# Fitting a nanobody to the strands of a bacterial cupin

A tryptophan flanked by two glutamates sits in a β-strand of our target, a bacterial (S)-ureidoglycine aminohydrolase cupin domain-containing protein. Large aromatic rings and negative charges lie side by side here, and our binder, a nanobody, faces both. Every structure and binding effect below comes from computation, not from experiment.

Target sequence: MPTVNDITVQKPTEREITHCQTWPIWTCGVSEFEWEYTQTEKCLIIEGRVTISDNPDSGQTVSFGPGDFVVLPDRLKCFWKVTEPVKKHYNFQ

Starting nanobody: QVQLVESGGGLVQVGGSLRLSCVVSGSVSSIIMIGWYRQAPGKRREMVADIYSDGNIYYAGSVKGRFTISRDNAKKTSYLQMNNVKPEDTGVYYCRLNSRSLYWGQGTQVTVSS

This is the structural model for those sequences.
């Protein structure tokens, strides 16, 4: 089973940024919630700040913000903490 | 405790319509979103539609323009209106609720026949 360590966060190439512009937009205000992935998500973060942990009180975390290209693997069960309102292009594989 | 109960599934002909309902019972604080997922035989569960507490709605590309998600907060119910159904819409449809905890319903079968 994947963990937050299987999330990849990297800066995209210019080609990748252009491709991501064809994907729909998702927004979410300051909140926290449990999430289970049933498909791999690829996303380009435009605004905001997110910290994802395996559990609500887990020490293991991954954080990302504007300009990051993020891949969240299928089967990941995680806890999202949105600390600044997020806007992203997203695509489920 | 918290339970999600789906209803409205059944047999529907290609091009037809069905309306699914998901009733939430029990006490759930800070609901962030309610969604519908589906699972065809031999495949993994996939997102169909999500409706957020702030009113934002998201659809899978394969159903956009054909399916409509809605909610009635007074009845603690989410609906999925399925129009112009296709054979690939066949599967078990699950309601999901995201708060600090995540809840799944038991699922309701939708079978699209030609």
């Amino acid at each position: 089973m994947p963990t937050v360590n299987d999330i990849t966060v990297q800066k995209p190439t210019e080609r990748e940024i252009t491709h991501c512009q064809t994907w729909p937009i998702w927004t979410c205000g300051v909140s926290e919630f449990e999430w289970e992935y049933t498909q791999t998500e690829k996303c380009l973060i435009i605004e905001g700040r997110v910290t994802i942990s395996d559990n609500p009180d887990s020490g293991q975390t991954v954080s990302f913000g504007p300009g990051d290209f993020v891949v969240l693997p299928d089967r990941l069960k995680c806890f999202w903490k949105v600390t600044e309102p997020v806007k992203k292009h997203y695509n489920f594989q | 405790q918290v339970q999600l109960v789906e209803s409205g599934g059944g047999l529907v002909q290609v091009g037809g319509s069905l309306r699914l309902s998901c009733v939430v019972s029990g006490s759930v604080s800070s609901i962030i979103m309610i969604g519908w997922y589906r699972q065809a035989p031999g495949k993994r569960r996939e997102m169909v539609a999500d409706i957020y507490s702030d009113g934002n709605i998201y659809y899978a590309g394969s159903v956009k323009g054909r399916f409509t998600i809605s909610r009635d907060n007074a009845k603690k119910t989410s609906y999925l209106q399925m129009n112009n159904v296709k054979p690939e819409d066949t599967g078990v449809y699950y309601c999901r609720l995201n708060s600090r905890s995540l809840y799944w319903g038991q699922g309701t079968q939708v079978t699209v026949s030609s």

Numbering runs sequentially along each chain, without an antibody scheme. At the start, the binder's CDR3 loop runs along the target's strand from Glu32 to Glu36, CDR1 touches target Phe33 and Trp35, and CDR2 meets target Trp26, Thr27 and Tyr90. Each edit is made to the working design, the best so far.

## D50R + Y52F + D54E

Problem: What happens when CDR2 reverses a charge, drops a hydroxyl and lengthens an acid?

Solution: The design ranks about the same, and the starting sequence stays. Binder Asp50 only grazes target Trp35, whereas Arg50 rests against target Phe92. Phe52 gives up tyrosine's hydrogen bond to target Trp26 but touches both tryptophans, and Glu54 now bonds to Trp26. Binder Arg45 loses target Thr38, so gains and losses may cancel.

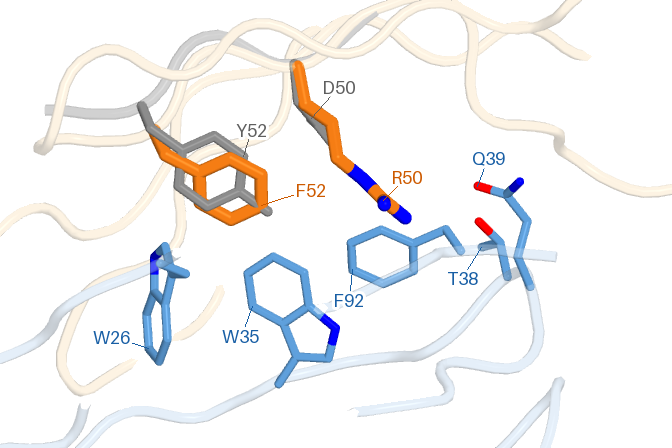
Y52F and D50R near target Trp26, Trp35 and Phe92, with the old binder laid onto the new pose, old side chains gray, new ones orange and target residues blue. These views use one predicted model apiece and draw its polar contacts as dashes; the text follows the consensus of the predictions, so the two can differ.

## R100F

Problem: How does an aromatic ring fare in place of CDR3's Arg100?

Solution: It ranks far worse, with no reliable binding pose. The arginine forms a salt bridge with target Glu32 and lies against target Phe79. Phenylalanine could offer packing, but no charge.

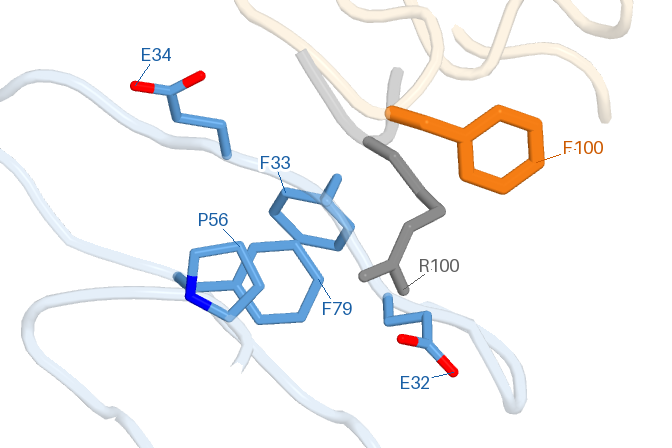
R100F laid onto the earlier pose, near target Glu32 and Phe79.

## Y52F + S99G + L102M

Problem: What follows from removing a CDR2 hydroxyl while changing two CDR3 side chains?

Solution: The modelled interaction gets stronger, and this becomes the working design. Binder Phe52 again trades a hydrogen bond for contact with both target Trp26 and Trp35. Gly99 keeps serine's backbone bond to target Glu34, and Met102, like leucine, covers target Glu34 through Glu36. Wider aromatic packing may help, but no single edit can be credited.

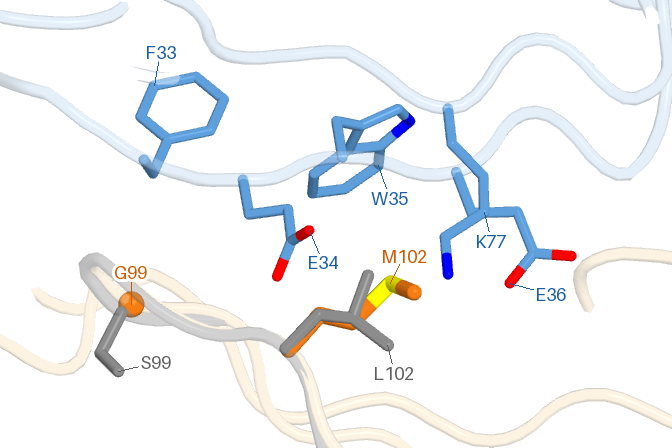
L102M and S99G beside target Glu34, Trp35 and Glu36.

## R96I

Problem: What does a branched hydrocarbon do at the base of CDR3?

Solution: It is predicted to be very harmful, leaving no trustworthy pose. Binder Arg96 lies on target Trp35 and hydrogen-bonds to the backbone of target Glu36. Isoleucine has neither the reach nor a side-chain donor, which probably explains the loss.

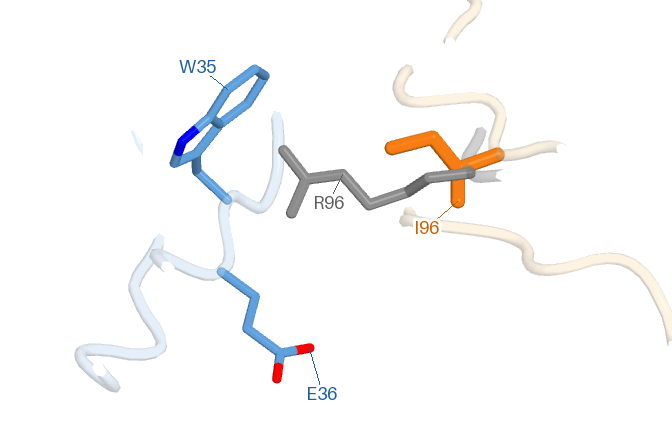
R96I beside target Trp35 and Glu36.

## I32D + Y58V + R96H

Problem: How does the binder respond to one edit in each CDR?

Solution: It ranks far worse and cannot be placed with confidence. Binder Ile32 ordinarily packs against target Phe33, while Tyr58 touches target Trp26 and Tyr90 and bonds to the Thr27 backbone. Aspartate brings charge to a greasy contact, valine removes a ring, and histidine shortens Arg96's reach toward target Glu36. Any of these could be responsible.

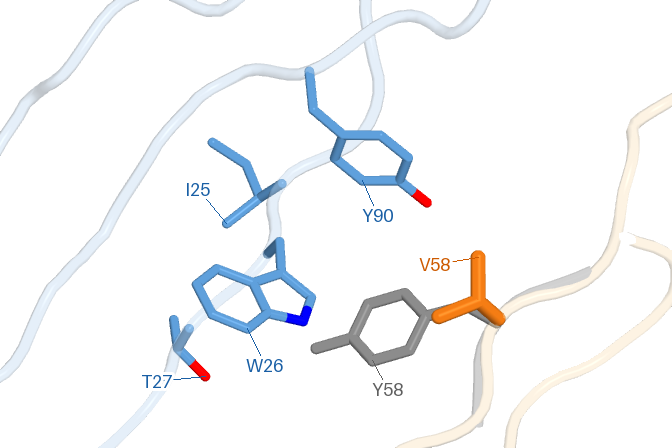
Y58V laid onto the earlier pose, near target Trp26, Thr27 and Tyr90.

## G99M

Problem: What happens when CDR3's glycine acquires a long side chain?

Solution: The design is expected to be a weaker binder. Met99 only brushes target Glu32 through Glu34, and the backbone bond to Glu34 passes to binder Arg100. Binder contacts with target Thr38 and Gln39 also fall away. Serine and glycine both make the bond themselves, suggesting that this position suits a small residue.

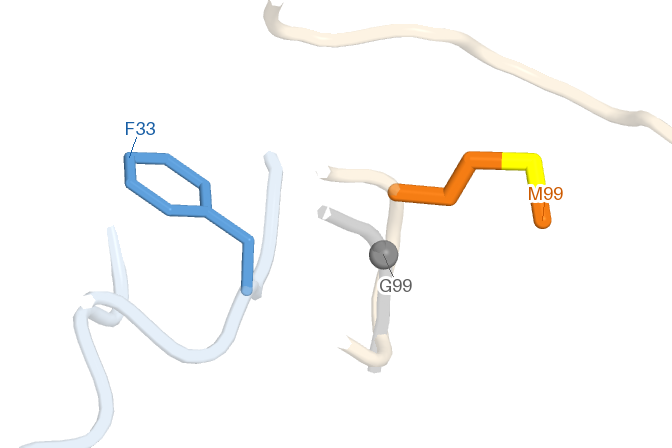
G99M beside target Phe33.

## Y58F

Problem: What is the effect of removing the hydroxyl from CDR2's Tyr58?

Solution: The edit is predicted to diminish binding. Phe58 still touches target Tyr90 but loses target Trp26 and the hydrogen bond to the Thr27 backbone, and neighboring CDR2 bonds rearrange. A polar group seems useful here.

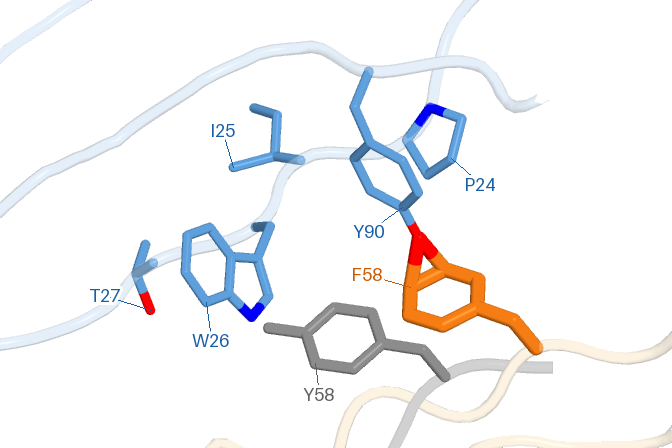
Y58F near target Trp26, Thr27 and Tyr90.

## M33Q + F52Y + G99S

Problem: What comes of a CDR1 glutamine combined with two returns to starting residues?

Solution: The design ranks far worse, and no dependable pose emerges. Binder Met33 and Phe52 normally pack against target Trp35, and Gly99 bonds to target Glu34. Since the starting design accommodates Tyr52 and Ser99, suspicion falls on placing a polar amide against the tryptophan, though M33Q is not tested alone.

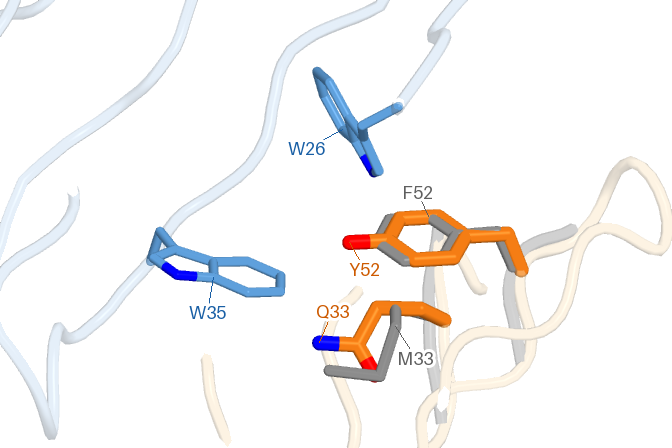
F52Y and M33Q laid onto the earlier pose, near target Trp26 and Trp35.

## D50R

Problem: What does the CDR2 charge reversal do by itself?

Solution: It is predicted to boost binding and joins the working design. Where aspartate hardly reaches target Trp35, binder Arg50 packs against both Trp35 and Phe92. Its length and flat, charged tip plausibly suit these rings. Binder Asp54 gains a bond to the target's Thr27 backbone, and Asn56 switches from Thr27 to Ile25 and Tyr90, while some contact with target Thr38 and Gln39 is lost.

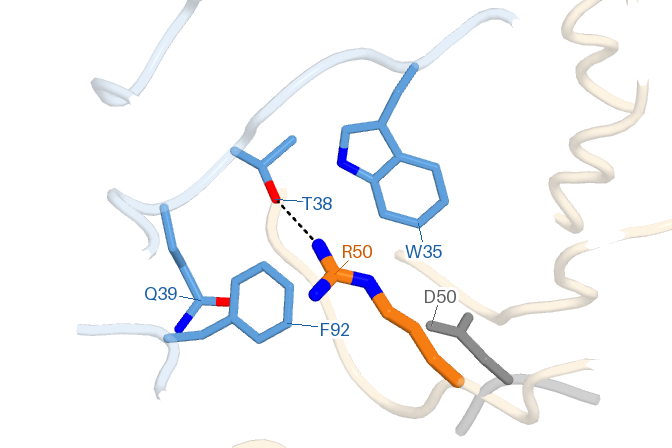
D50R near target Trp35, Gln39 and Phe92.

## I32P

Problem: How does proline fare in CDR1?

Solution: The design ranks far worse, with no convincing pose. In the working design, binder Ile32 rests against target Cys28 and Phe33. Proline is also nonpolar, but its shorter reach and constrained backbone may spoil that fit.

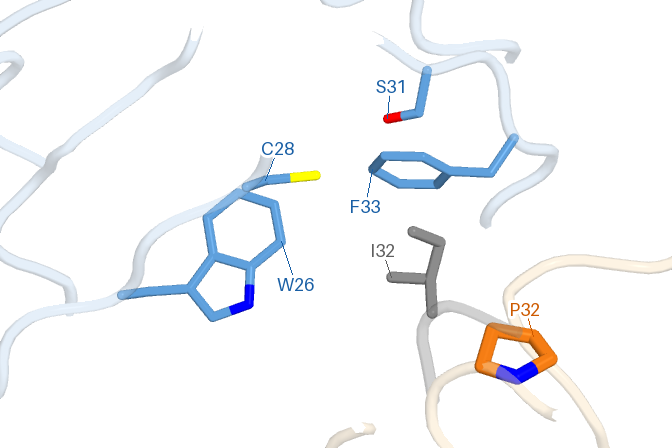
I32P laid onto the earlier pose, near target Cys28 and Phe33.

## S101P

Problem: What about proline at position 101 of CDR3?

Solution: The modelled interaction gets much weaker. Serine and proline both merely skim target Glu34, so direct contacts explain little. Elsewhere, binder Arg96 loses its bond to target Glu36 and Arg50 leaves target Trp35, although new bonds form to target Thr38 and Gln39. Proline may reshape the loop and shift the binder.

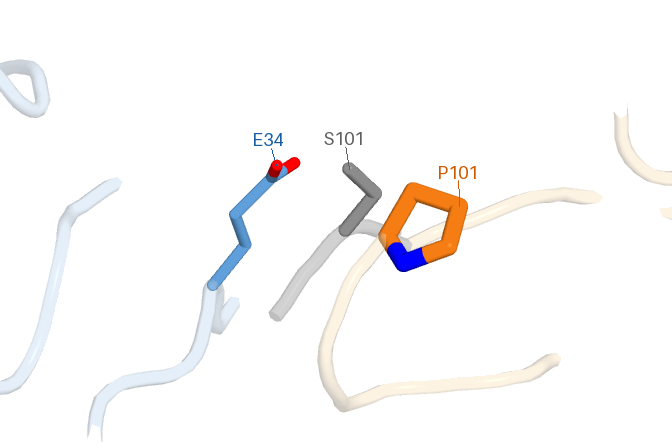
S101P beside target Glu34.

## F52V

Problem: What happens when CDR2's Phe52 shrinks to valine?

Solution: The design is expected to be a much weaker binder. Phenylalanine spans target Trp26 and Trp35, whereas valine scarcely reaches Trp26. Binder Asp54 and Asn56 also lose their bonds to target Thr27, Ile25 and Tyr90. The ring apparently both fills space and steadies the loop.

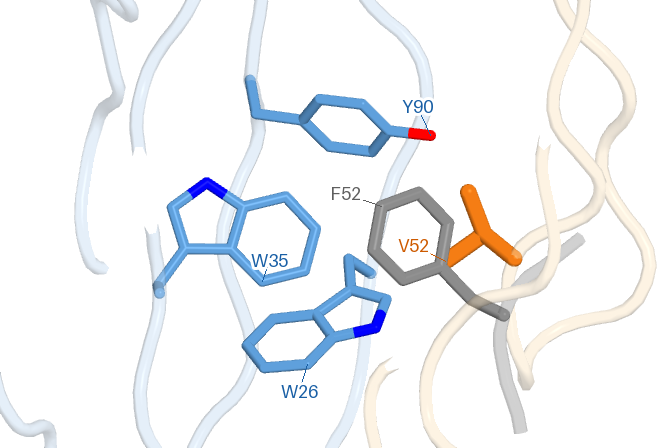
F52V near target Trp26, Trp35 and Tyr90.

## R100N

Problem: How does a short amide perform at CDR3 position 100?

Solution: It ranks far worse, and the pose becomes uncertain. Binder Arg100 now combines its Glu32 salt bridge and Phe79 contact with a backbone bond to target Glu34. Asparagine is neutral and probably too short to stand in.

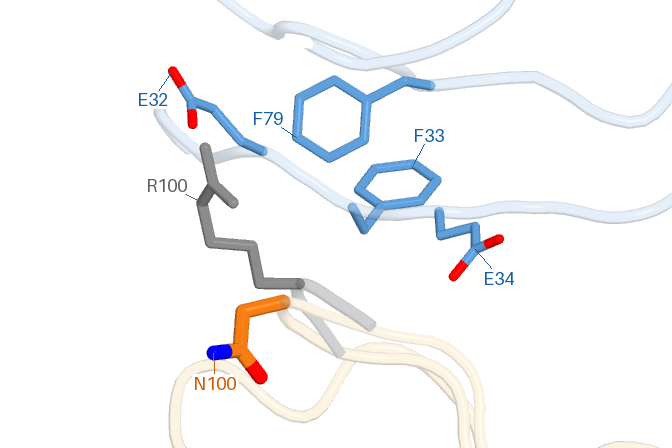
R100N laid onto the earlier pose, near target Glu32, Glu34 and Phe79.

## N98G

Problem: What follows from removing the side chain of CDR3's Asn98?

Solution: The edit is predicted to be very harmful, and no firm pose remains. The asparagine hydrogen-bonds to the backbone of target Glu34 and touches target Trp35. Glycine lacks that side chain and may also loosen the loop beside Gly99.

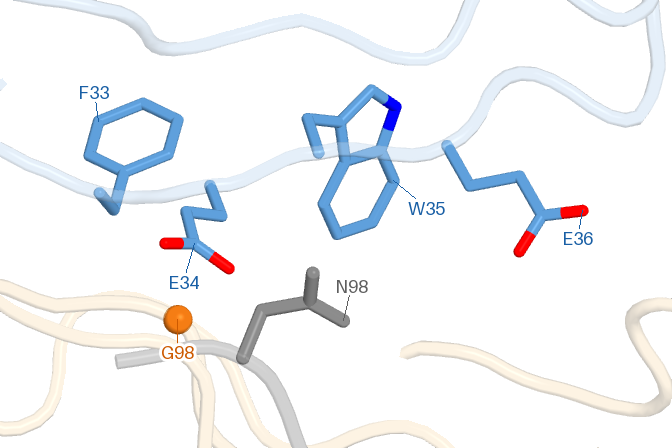
N98G beside target Glu34 and Trp35.

## R100K

Problem: How does lysine compare with arginine in CDR3?

Solution: It ranks worse, though the complex still has a defined pose. Binder Lys100 keeps the salt bridge to target Glu32 and the backbone bond to Glu34, but loses Phe79. Charge seems to do much of the job, with arginine's flat guanidinium adding useful packing.

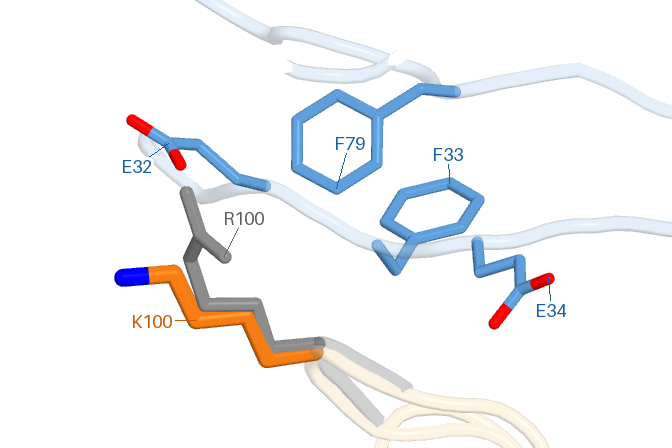
R100K near target Glu32, Glu34 and Phe79.

## R100W

Problem: What does the largest aromatic side chain do at the same position?

Solution: It is predicted to diminish binding sharply, with no credible pose. Tryptophan might cover target Phe79, but it cannot replace arginine's salt bridge to target Glu32.

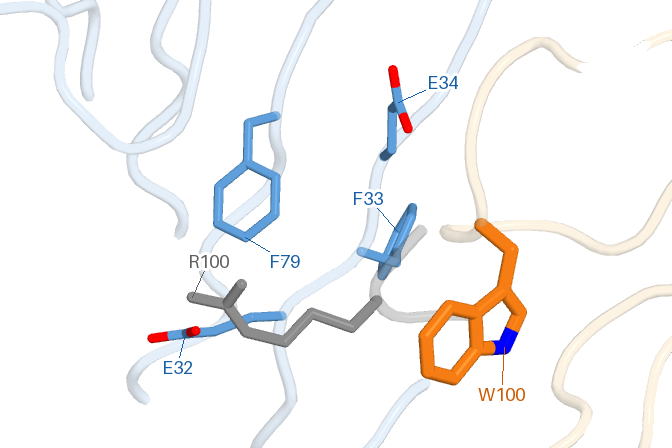
R100W laid onto the earlier pose, near target Glu32 and Phe79.

## R100Q

Problem: And how does the longer amide, glutamine, fare there?

Solution: It ranks far worse, again without a settled pose. Glutamine can donate hydrogen bonds but offers target Glu32 no countercharge. Every neutral replacement for binder Arg100 loses the pose, which points to charge as the main requirement.

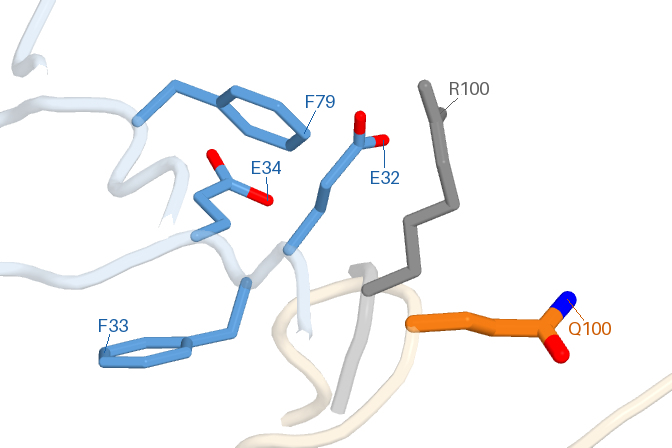
R100Q laid onto the earlier pose, near target Glu32 and Phe79.

## Y58N

Problem: What happens when CDR2's Tyr58 becomes a small amide?

Solution: The edit is predicted to be helpful and is carried forward. With Arg50 present, binder Tyr58 lies against target Phe92 and bonds to its backbone. Asn58 instead hydrogen-bonds to target Tyr90, while binder Asp54 gains contact with target Trp26 and Arg50 leaves Trp35. Given the earlier phenylalanine result, hydrogen bonding may matter more here than a ring, although the two edits have different backgrounds.

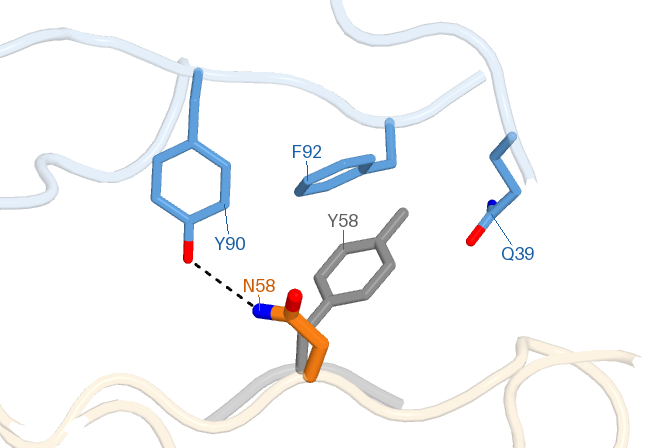
Y58N near target Gln39, Tyr90 and Phe92.

## What the target wants

The best design carries D50R + Y52F + Y58N + S99G + L102M. It ranks far better than the start, and its predicted interface is confident.

Final nanobody: QVQLVESGGGLVQVGGSLRLSCVVSGSVSSIIMIGWYRQAPGKRREMVARIFSDGNINYAGSVKGRFTISRDNAKKTSYLQMNNVKPEDTGVYYCRLNGRSMYWGQGTQVTVSS

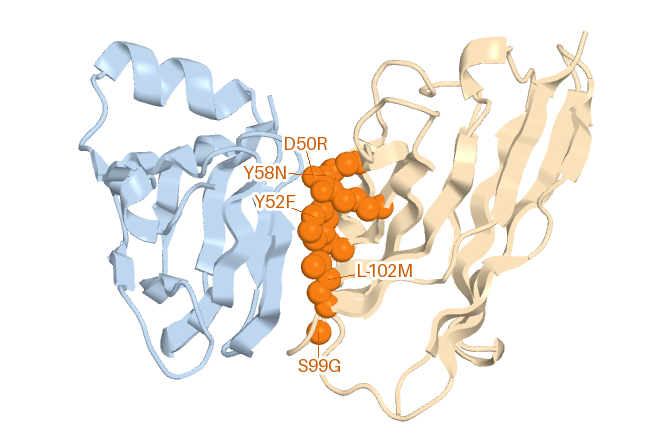
The whole final complex, with the target pale blue, the binder pale orange and side chains that differ from the start as orange spheres.

Along the target's acidic strand, the predictions favor binder Arg100 for Glu32 and Phe79, Asn98 for the Glu34 backbone, and Arg96 for the Glu36 backbone. They also favor a small residue at binder position 99, and accommodate leucine or methionine at 102.

Around the target's rings, they favor an aromatic residue at binder position 52 for Trp26 and Trp35, Arg50 against Phe92, and a hydrogen-bonding Asn58 beside Tyr90. Nonpolar binder Ile32 and Met33 are worth keeping against target Phe33 and Trp35, though the evidence for Met33 is indirect.

On the binder, the predictions argue against a neutral residue at 100, proline at 32 or 101, bulk at 99, phenylalanine at 58, and shortening the side chains at 52, 96 or 98.